Swaps in a minibinder designed against sigma-70

The target was RNA polymerase subunit sigma-70 from Bacteroidia, possibly a single domain of it.

Target sequence: MSNDEFKKRFLSFHPLIYRISYSILENRDDADDVAQEVYIKLWEQRSNLENIRNDEAFVVTMTKNLSIDLLRNNHRKTTSIIENKEMVCENREEERMDARNELSHLMKCMSDLPQAQQEVIRLRHFADLSIREIAETTRQTETNIRQLLSRARRAMKEKLNRNGNEYK

Starting binder, 78 residues: MREVKRYVESLSDEEVEEKIKEFKKHYRKGDVMKAIAALAGDNPPILSYFLNLVRSDSDNPEQAAQFILLAVEIFFLQ

Backbone model:
């Protein structure tokens, strides 16, 4: 596969790769690193990609796996995640969420959770990890992960009921 | 949300996984109503909630799906 054929086939996936990796990592620099690594791996495998029936599904799976690998590299700077999240949310996601819809309310409820709870929610629902896989990735017990998820769900359920989005 | 609480039953992890599998199957085909029905069943408040999530982000269906799956666990798991 030529460089031009590769770009034509895969370059348009960059926004999707970035959104997936950022939804898991909540860090712009880490998401950029994952995007670079996805393209490196696609290029390395380019002679074998003719067997791929669904490019999007392949790229999504690779992106999720690489995001998890990076997160397991175990030294997340707690402050940089918060700073990057704040910068991204202010410019584009806020305009979409101003529609006062159920999605923006759910995202606000999630953003109000403690960071440990936010992380396990992202790994469970955005990275599709099992409880065991989350425990391994975060170096916690499965029991602790279940407790974090249960607390997160309960807190979100309460917030969804409390914020006055019960239409009268 | 009052009616959502009334109709929501606790489901096992396996039952939730089955709901998720059926949702993904139909959602990828573009059968949005079937996908949401697989999650909400015959529960109008939950059905309405999921429809609003899908409408909120028509340009980003992967994100909408991610948040729908989160809402499934909020409403159906303890």
């Amino acid at each position: 596969m030529s460089n031009d054929e590769f770009k034509k086939r895969f370059l348009s996936f960059h926004p999707l790769i970035y959104r997936i990796s950022y939804s898991i990592l909540e860090n712009r620099d880490d998401a950029d690193d994952v995007a670079q690594e996805v393209y490196i791996k696609l290029w390395e495998q380019r002679s074998n990609l003719e067997n791929i029936r669904n490019d999007e599904a392949f790229v999504v799976t690779m992106t999720k796996n690489l995001s998890i690998d990076l997160l397991r590299n175990n030294h997340r700077k707690t402050t940089s995640i918060i700073e990057n999240k704040e910068m991204v949310c202010e410019n584009r996601e806020e305009e979409r969420m101003d529609a006062r819809n159920e999605l923006s309310h759910l995202m606000k409820c999630m953003s109000d959770l403690p960071q440990a709870q936010q992380e396990v929610i992202r790994l469970r629902h955005f990275a599709d990890l099992s409880i065991r896989e989350i425990a391994e990735t975060t170096r916690q017990t499965e029991t602790n992960i279940r407790q974090l998820l249960s607390r997160a769900r309960r807190a979100m359920k309460e917030k969804l009921n409390r914020n006055g989005n019960e239409y009268k | 949300m009052r009616e959502v609480k009334r109709y929501v039953e606790s489901l096992s992890d396996e039952e939730v996984e089955e709901k998720i599998k059926e949702f993904k199957k139909h959602y990828r085909k573009g059968d949005v109503m079937k996908a949401i029905a697989a999650l909400a069943g015959d529960n109008p408040p939950i059905l309405s909630y999921f429809l609003n999530l899908v409408r909120s982000d028509s340009d980003n269906p992967e994100q909408a799906a991610q948040f729908i799956l989160l809402a499934v666990e909020i409403f159906f798991l303890q």

All structures and binding outcomes described here were predicted by computer, and none was measured in an assay.

The first mutant changed the binder's L to Q at position 70, in helix 5, and Q to D at position 78, the C-terminus. It was predicted to bind worse. L70 had rested against the target's I121, H125 and M156, while Q78 only grazed its R153. The mutant could not be placed reliably, so its new contacts were unknown. A polar amide probably suited that largely hydrophobic patch poorly, though either swap could have contributed.

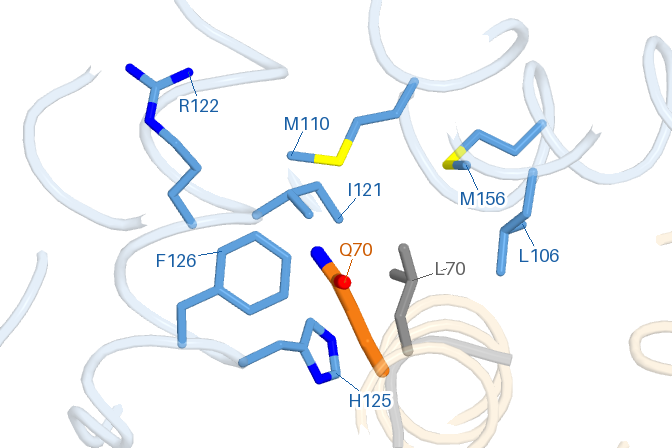
L to Q at position 70, laid onto the earlier pose near the target's I121, H125 and M156, with the old side chain gray, the new one orange and target residues blue. In every panel, a dashed line is a polar contact in that particular model; the discussion ignores those that don't recur across predictions.

With F to W at position 67, also in helix 5, the modelled interaction got stronger. The phenylalanine had lain against the target's L103, L106, M107 and F126. Tryptophan kept all of these and reached M110 too, so the larger ring presumably filled this greasy surface more completely. This became the working design.

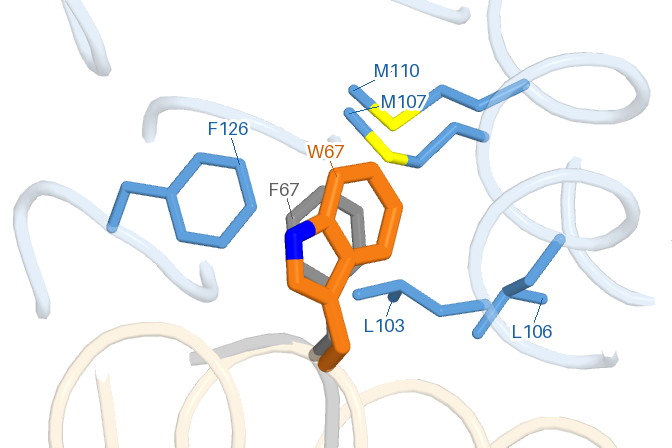
F to W at position 67, with the target's L103, L106, M107, M110 and F126.

Pairing R to I at position 2, in helix 1, with E to D at position 73, in helix 5, weakened predicted binding. R2 had no lasting contact, and isoleucine merely brushed the target's N161. E73 had formed salt bridges to the target's R124 and R153 and a hydrogen bond to H125. The shorter aspartate held R153 and H125 but lost R124, and the binder's I74 also came away from R153. Lost reach was a plausible cause, though untested on its own.

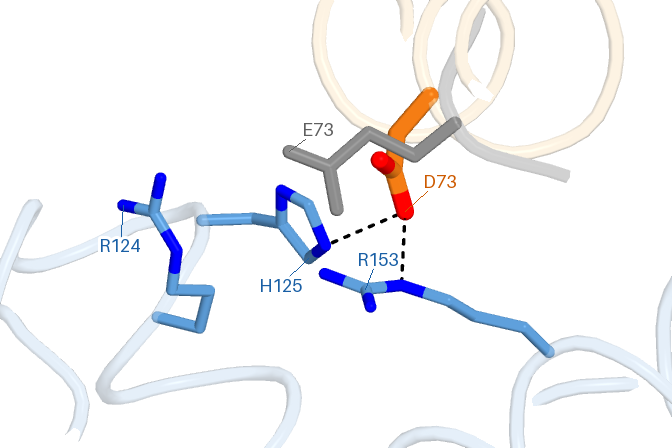
E to D at position 73, with the target's R124, H125 and R153.

S to Y at position 56, in helix 4, left predicted binding about the same. Like the serine, tyrosine touched the target's L103, and it added N101, but the binder's neighboring D57 lost its contact with L103. Gain and loss may have cancelled, and the serine stayed.

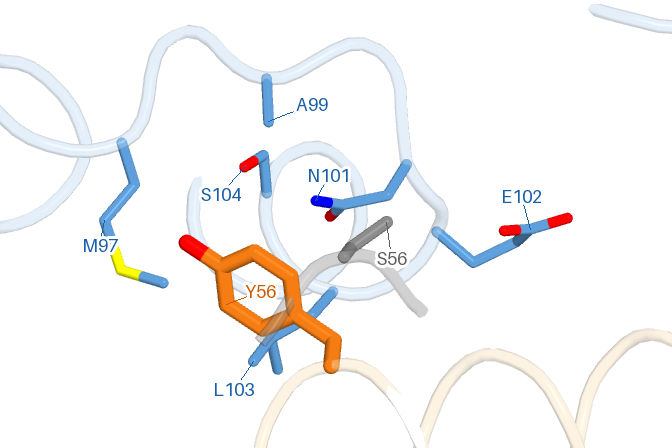
S to Y at position 56, with target residues including N101 and L103.

L to E at position 70, made alone, was expected to reduce affinity sharply. The leucine had sat against the target's I121, H125 and M156, and with glutamate no dependable binding arrangement emerged. Burying a carboxylate among mostly nonpolar side chains costs it its water, which was the likely trouble.

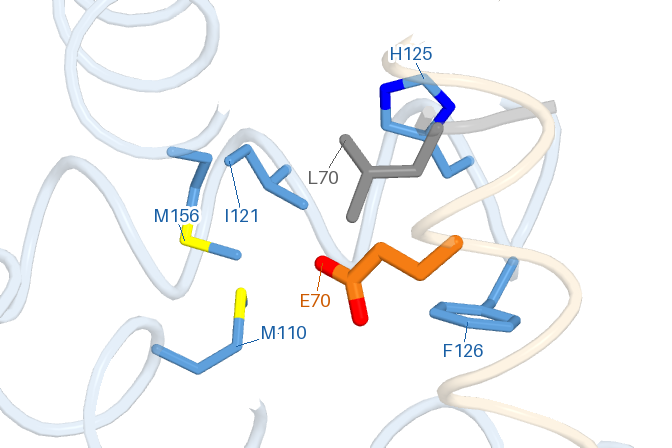
L to E at position 70, with the target's M110, I121, H125, F126 and M156.

One residue earlier in helix 5, L to F at position 69 proved far inferior by the score. L69 had only skimmed the target's H125, and the mutant's placement was too uncertain to read. So light a contact did not explain the loss; the ring may have crowded the interface or disturbed the binder's own core.

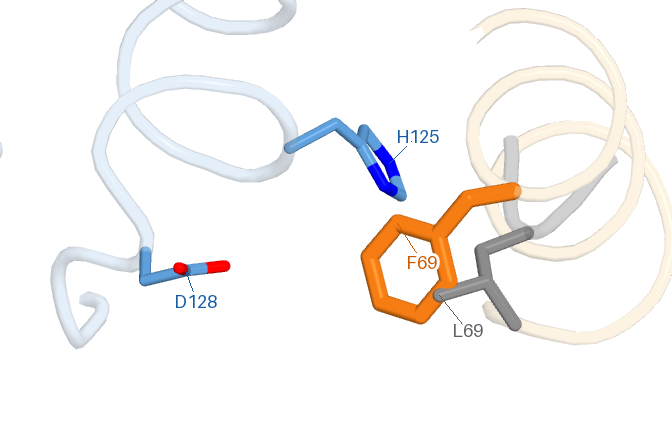
L to F at position 69, laid onto the earlier pose beside the target's H125 and D128.

The next mutant combined D to Y at position 57, in the loop after helix 4, with L to F at position 70. It was predicted to bind far better. D57 had touched only the target's L103. Tyrosine lay against R100, L103 and M107 and hydrogen-bonded to S104 and the backbone of R100. F70 kept the leucine's target partners, I121, H125 and M156, and added L106 and F126.

The binder also shifted, bringing its M1 against the target's E102 and L106, while its N52 left E102 and its L53 left both. Each ring seemed to cover more hydrophobic surface, but their shares of the gain could not be separated. Both entered the working design.

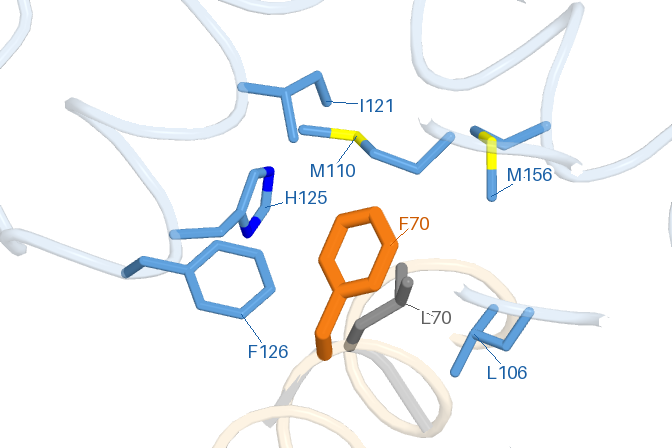
L to F at position 70, with the old binder laid onto the new pose amid the target's L106, I121, H125, F126 and M156.

Q to K at position 63, in helix 5, made no real difference to the modelled interaction. The glutamine had no consistent partner, and lysine just reached the target's M107, while the binder's R28 lost touch with the target's E56. The position appeared peripheral, and the swap was not kept.

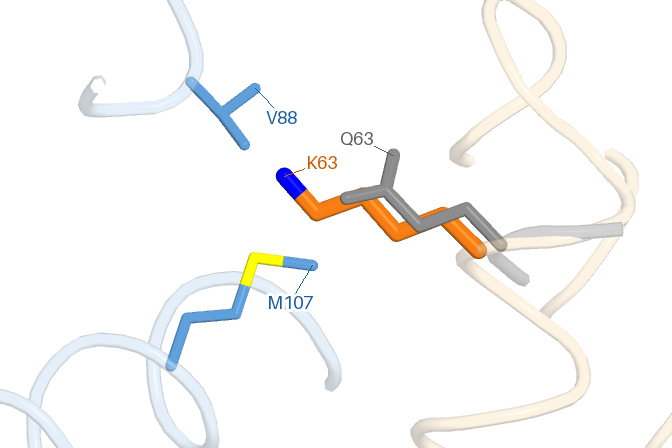
Q to K at position 63, with the target's V88 and M107.

Predicted binding held level with Q to K at position 66, in helix 5, plus L to I at position 77, in the tail. Lysine preserved the glutamine's contact and backbone hydrogen bond with the target's F126, and added S23. Isoleucine, like leucine, leaned on the target's R153 and hydrogen-bonded through its backbone to K157. The binder's R28 lost a salt bridge to the target's D128, but most contacts survived. Neither swap was retained.

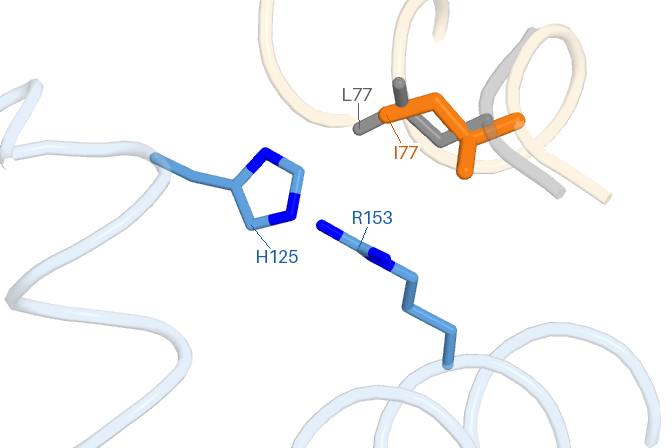
L to I at position 77, with the target's H125 and R153.

A mutant with L to D at position 77 was comparable by the score. Aspartate gave up the leucine's contact with the target's R153 and its backbone bond to K157, forming a salt bridge with K157 instead. This basic edge apparently accepted either kind of side chain, and leucine remained.

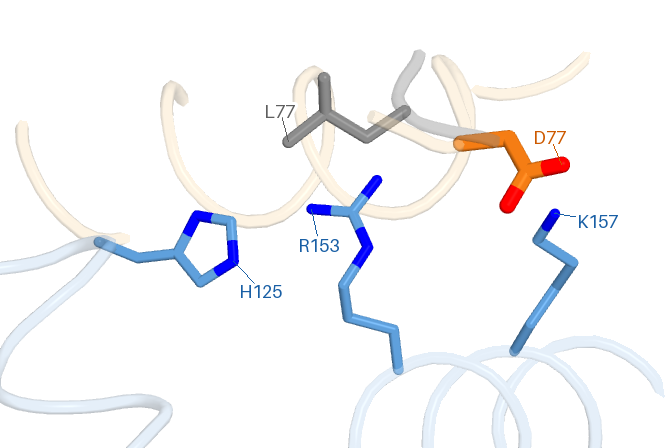
L to D at position 77, with the target's H125, R153 and K157.

Y to F at position 27, in helix 2, was expected to enhance affinity. Both rings lay against the target's R19, but the tyrosine's backbone hydrogen bond to it disappeared, as did the contact between the binder's R28 and the target's E56. These changes did not account for the gain, although shedding a hydroxyl can make a ring cheaper to bury. F27 joined the working design.

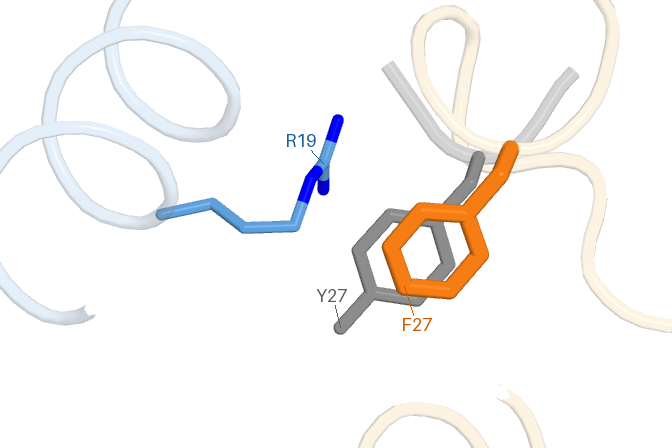
Y to F at position 27, beside the target's R19.

When K to F at position 24, also in helix 2, came with F to Y at position 27, the modelled interaction got weaker. K24 had formed a salt bridge with the target's D128, despite lying near the positive R124, and phenylalanine found no regular partner. Y27 still touched the target's R19. Since this undid a favorable swap, the lost salt bridge could not take all the blame with any certainty.

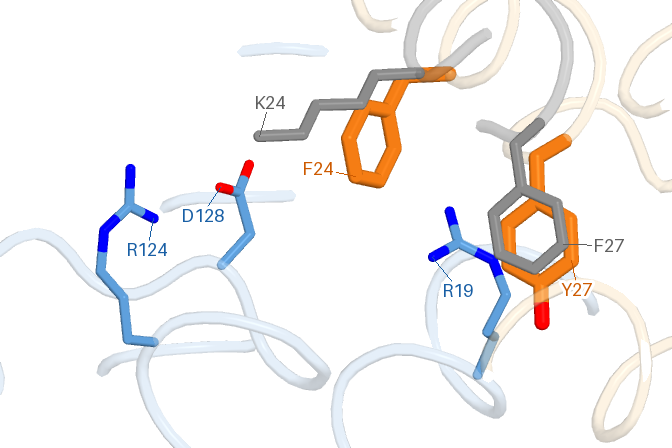
K to F at position 24 and F to Y at position 27, with the target's R19, R124 and D128.

K to F at position 24 together with R to T at position 55, in helix 4, was predicted to bind worse. The salt bridge to the target's D128 again vanished with nothing in its place. Neither residue at position 55 engaged the target, which pointed toward the lysine, although an indirect effect of the threonine remained possible.

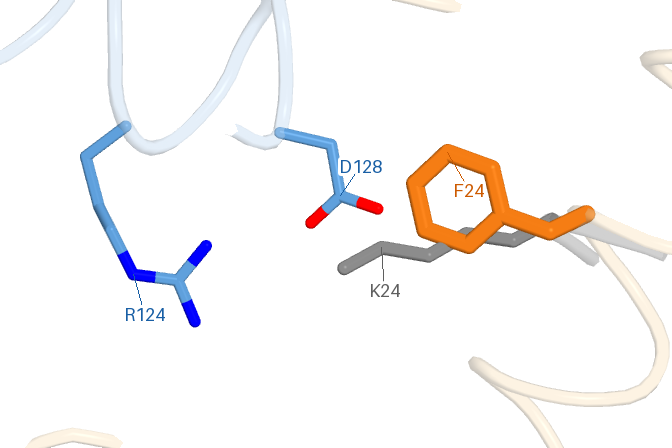
K to F at position 24, with the target's R124 and D128.

After K to P at position 5, in helix 1, expected affinity was essentially unchanged. The lysine's hydrogen bond to the target's N161 went, and proline made no lasting contact. New backbone hydrogen bonds, from the binder's R2 to the target's E102 and from the binder's I74 to the target's K157, may have compensated. The working design kept K5.

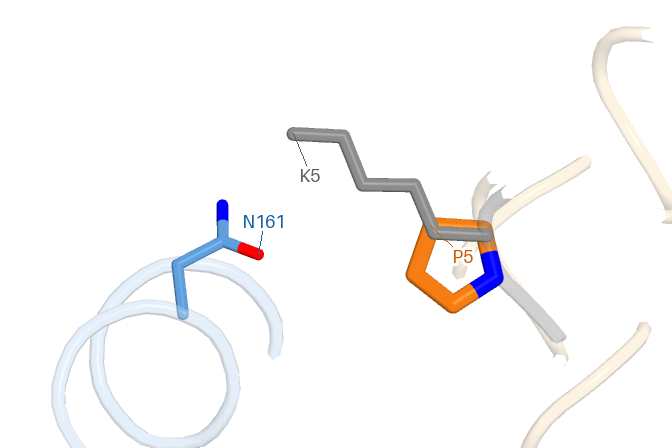
K to P at position 5, near the target's N161.

Combining K to S at position 24 with F to V at position 70 gave a mutant that was inferior by the score. Serine lost the salt bridge to the target's D128. Valine retained the target's H125 and F126 but fell short of L106, I121 and M156. The binder's M1 gained the target's L160, while its K5 and I74 let go of N161 and R153, respectively. An underfilled pocket, the missing charge or both could have been responsible.

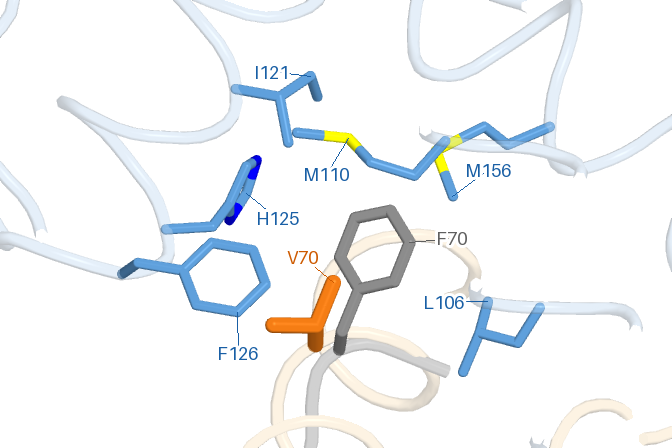
F to V at position 70, with the target's L106, I121, H125, F126 and M156.

R to Q at position 2 scarcely moved predicted binding. Arginine had grazed the target's G164 and N165, whereas glutamine hydrogen-bonded to the backbone of L160, and the binder's R28 regained the target's E56. A hydrogen bond at the rim may only replace one to water, and the swap was set aside.

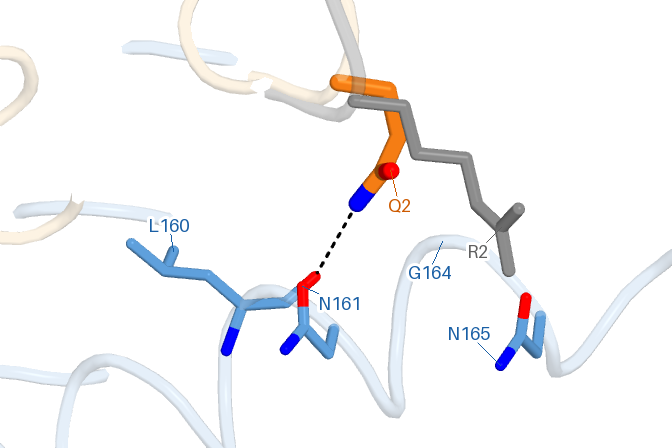
R to Q at position 2, with the target's L160, N161, G164 and N165.

With Q to W at position 63, the modelled interaction was about as strong as before. Glutamine had brushed the target's K85, and tryptophan settled against Y22 and M107. As with lysine here, the new contacts brought no evident benefit, and Q63 stayed.

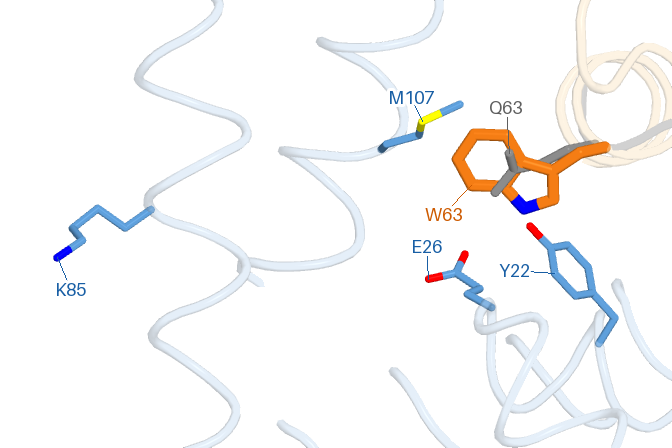
Q to W at position 63, with the target's Y22, E26, K85 and M107.

The best design overall therefore carried Y to F at position 27, D to Y at position 57, F to W at position 67 and L to F at position 70. It was predicted to bind far better than the starting binder, with a confidently modelled interface.

Final sequence: MREVKRYVESLSDEEVEEKIKEFKKHFRKGDVMKAIAALAGDNPPILSYFLNLVRSYSDNPEQAAQWILFAVEIFFLQ

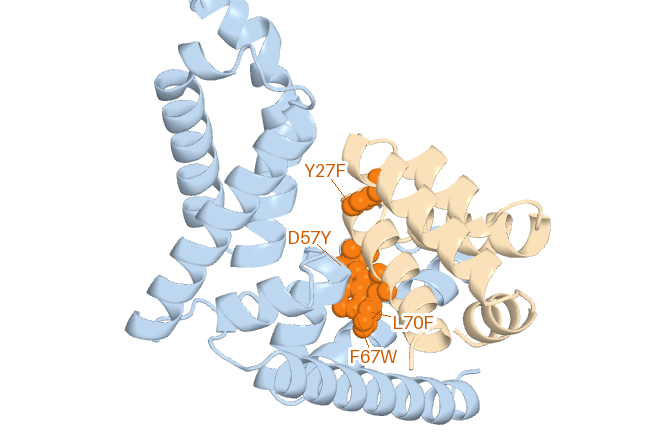
The final complex, with the target pale blue, the binder pale orange and side chains that differ from the start as orange spheres.

Taken together, the predictions favored large aromatic side chains on the target's hydrophobic face. The binder's W67 covered L106, M107, M110 and F126, and its F70 covered L106, I121, H125, F126 and M156. Its Y57, which arrived together with F70, lay over L103 and M107. The binder's nonpolar L53, I74 and F75 extended this surface, and at position 27 phenylalanine was preferred to tyrosine against the target's R19.

Around that core, the predictions favored keeping the binder's K24 opposite the target's D128 and its E73 beside the target's H125, though both were only changed in paired swaps. The binder's R28 and E62 supplied further salt bridges, to the target's D128 and R19. Binder positions 2, 5, 56, 63, 66 and 77 accepted some substitutions without predicted gain. The clearest things to avoid were an acidic side chain at position 70 and phenylalanine at position 69, and the paired swaps also cautioned against a polar or small residue at position 70.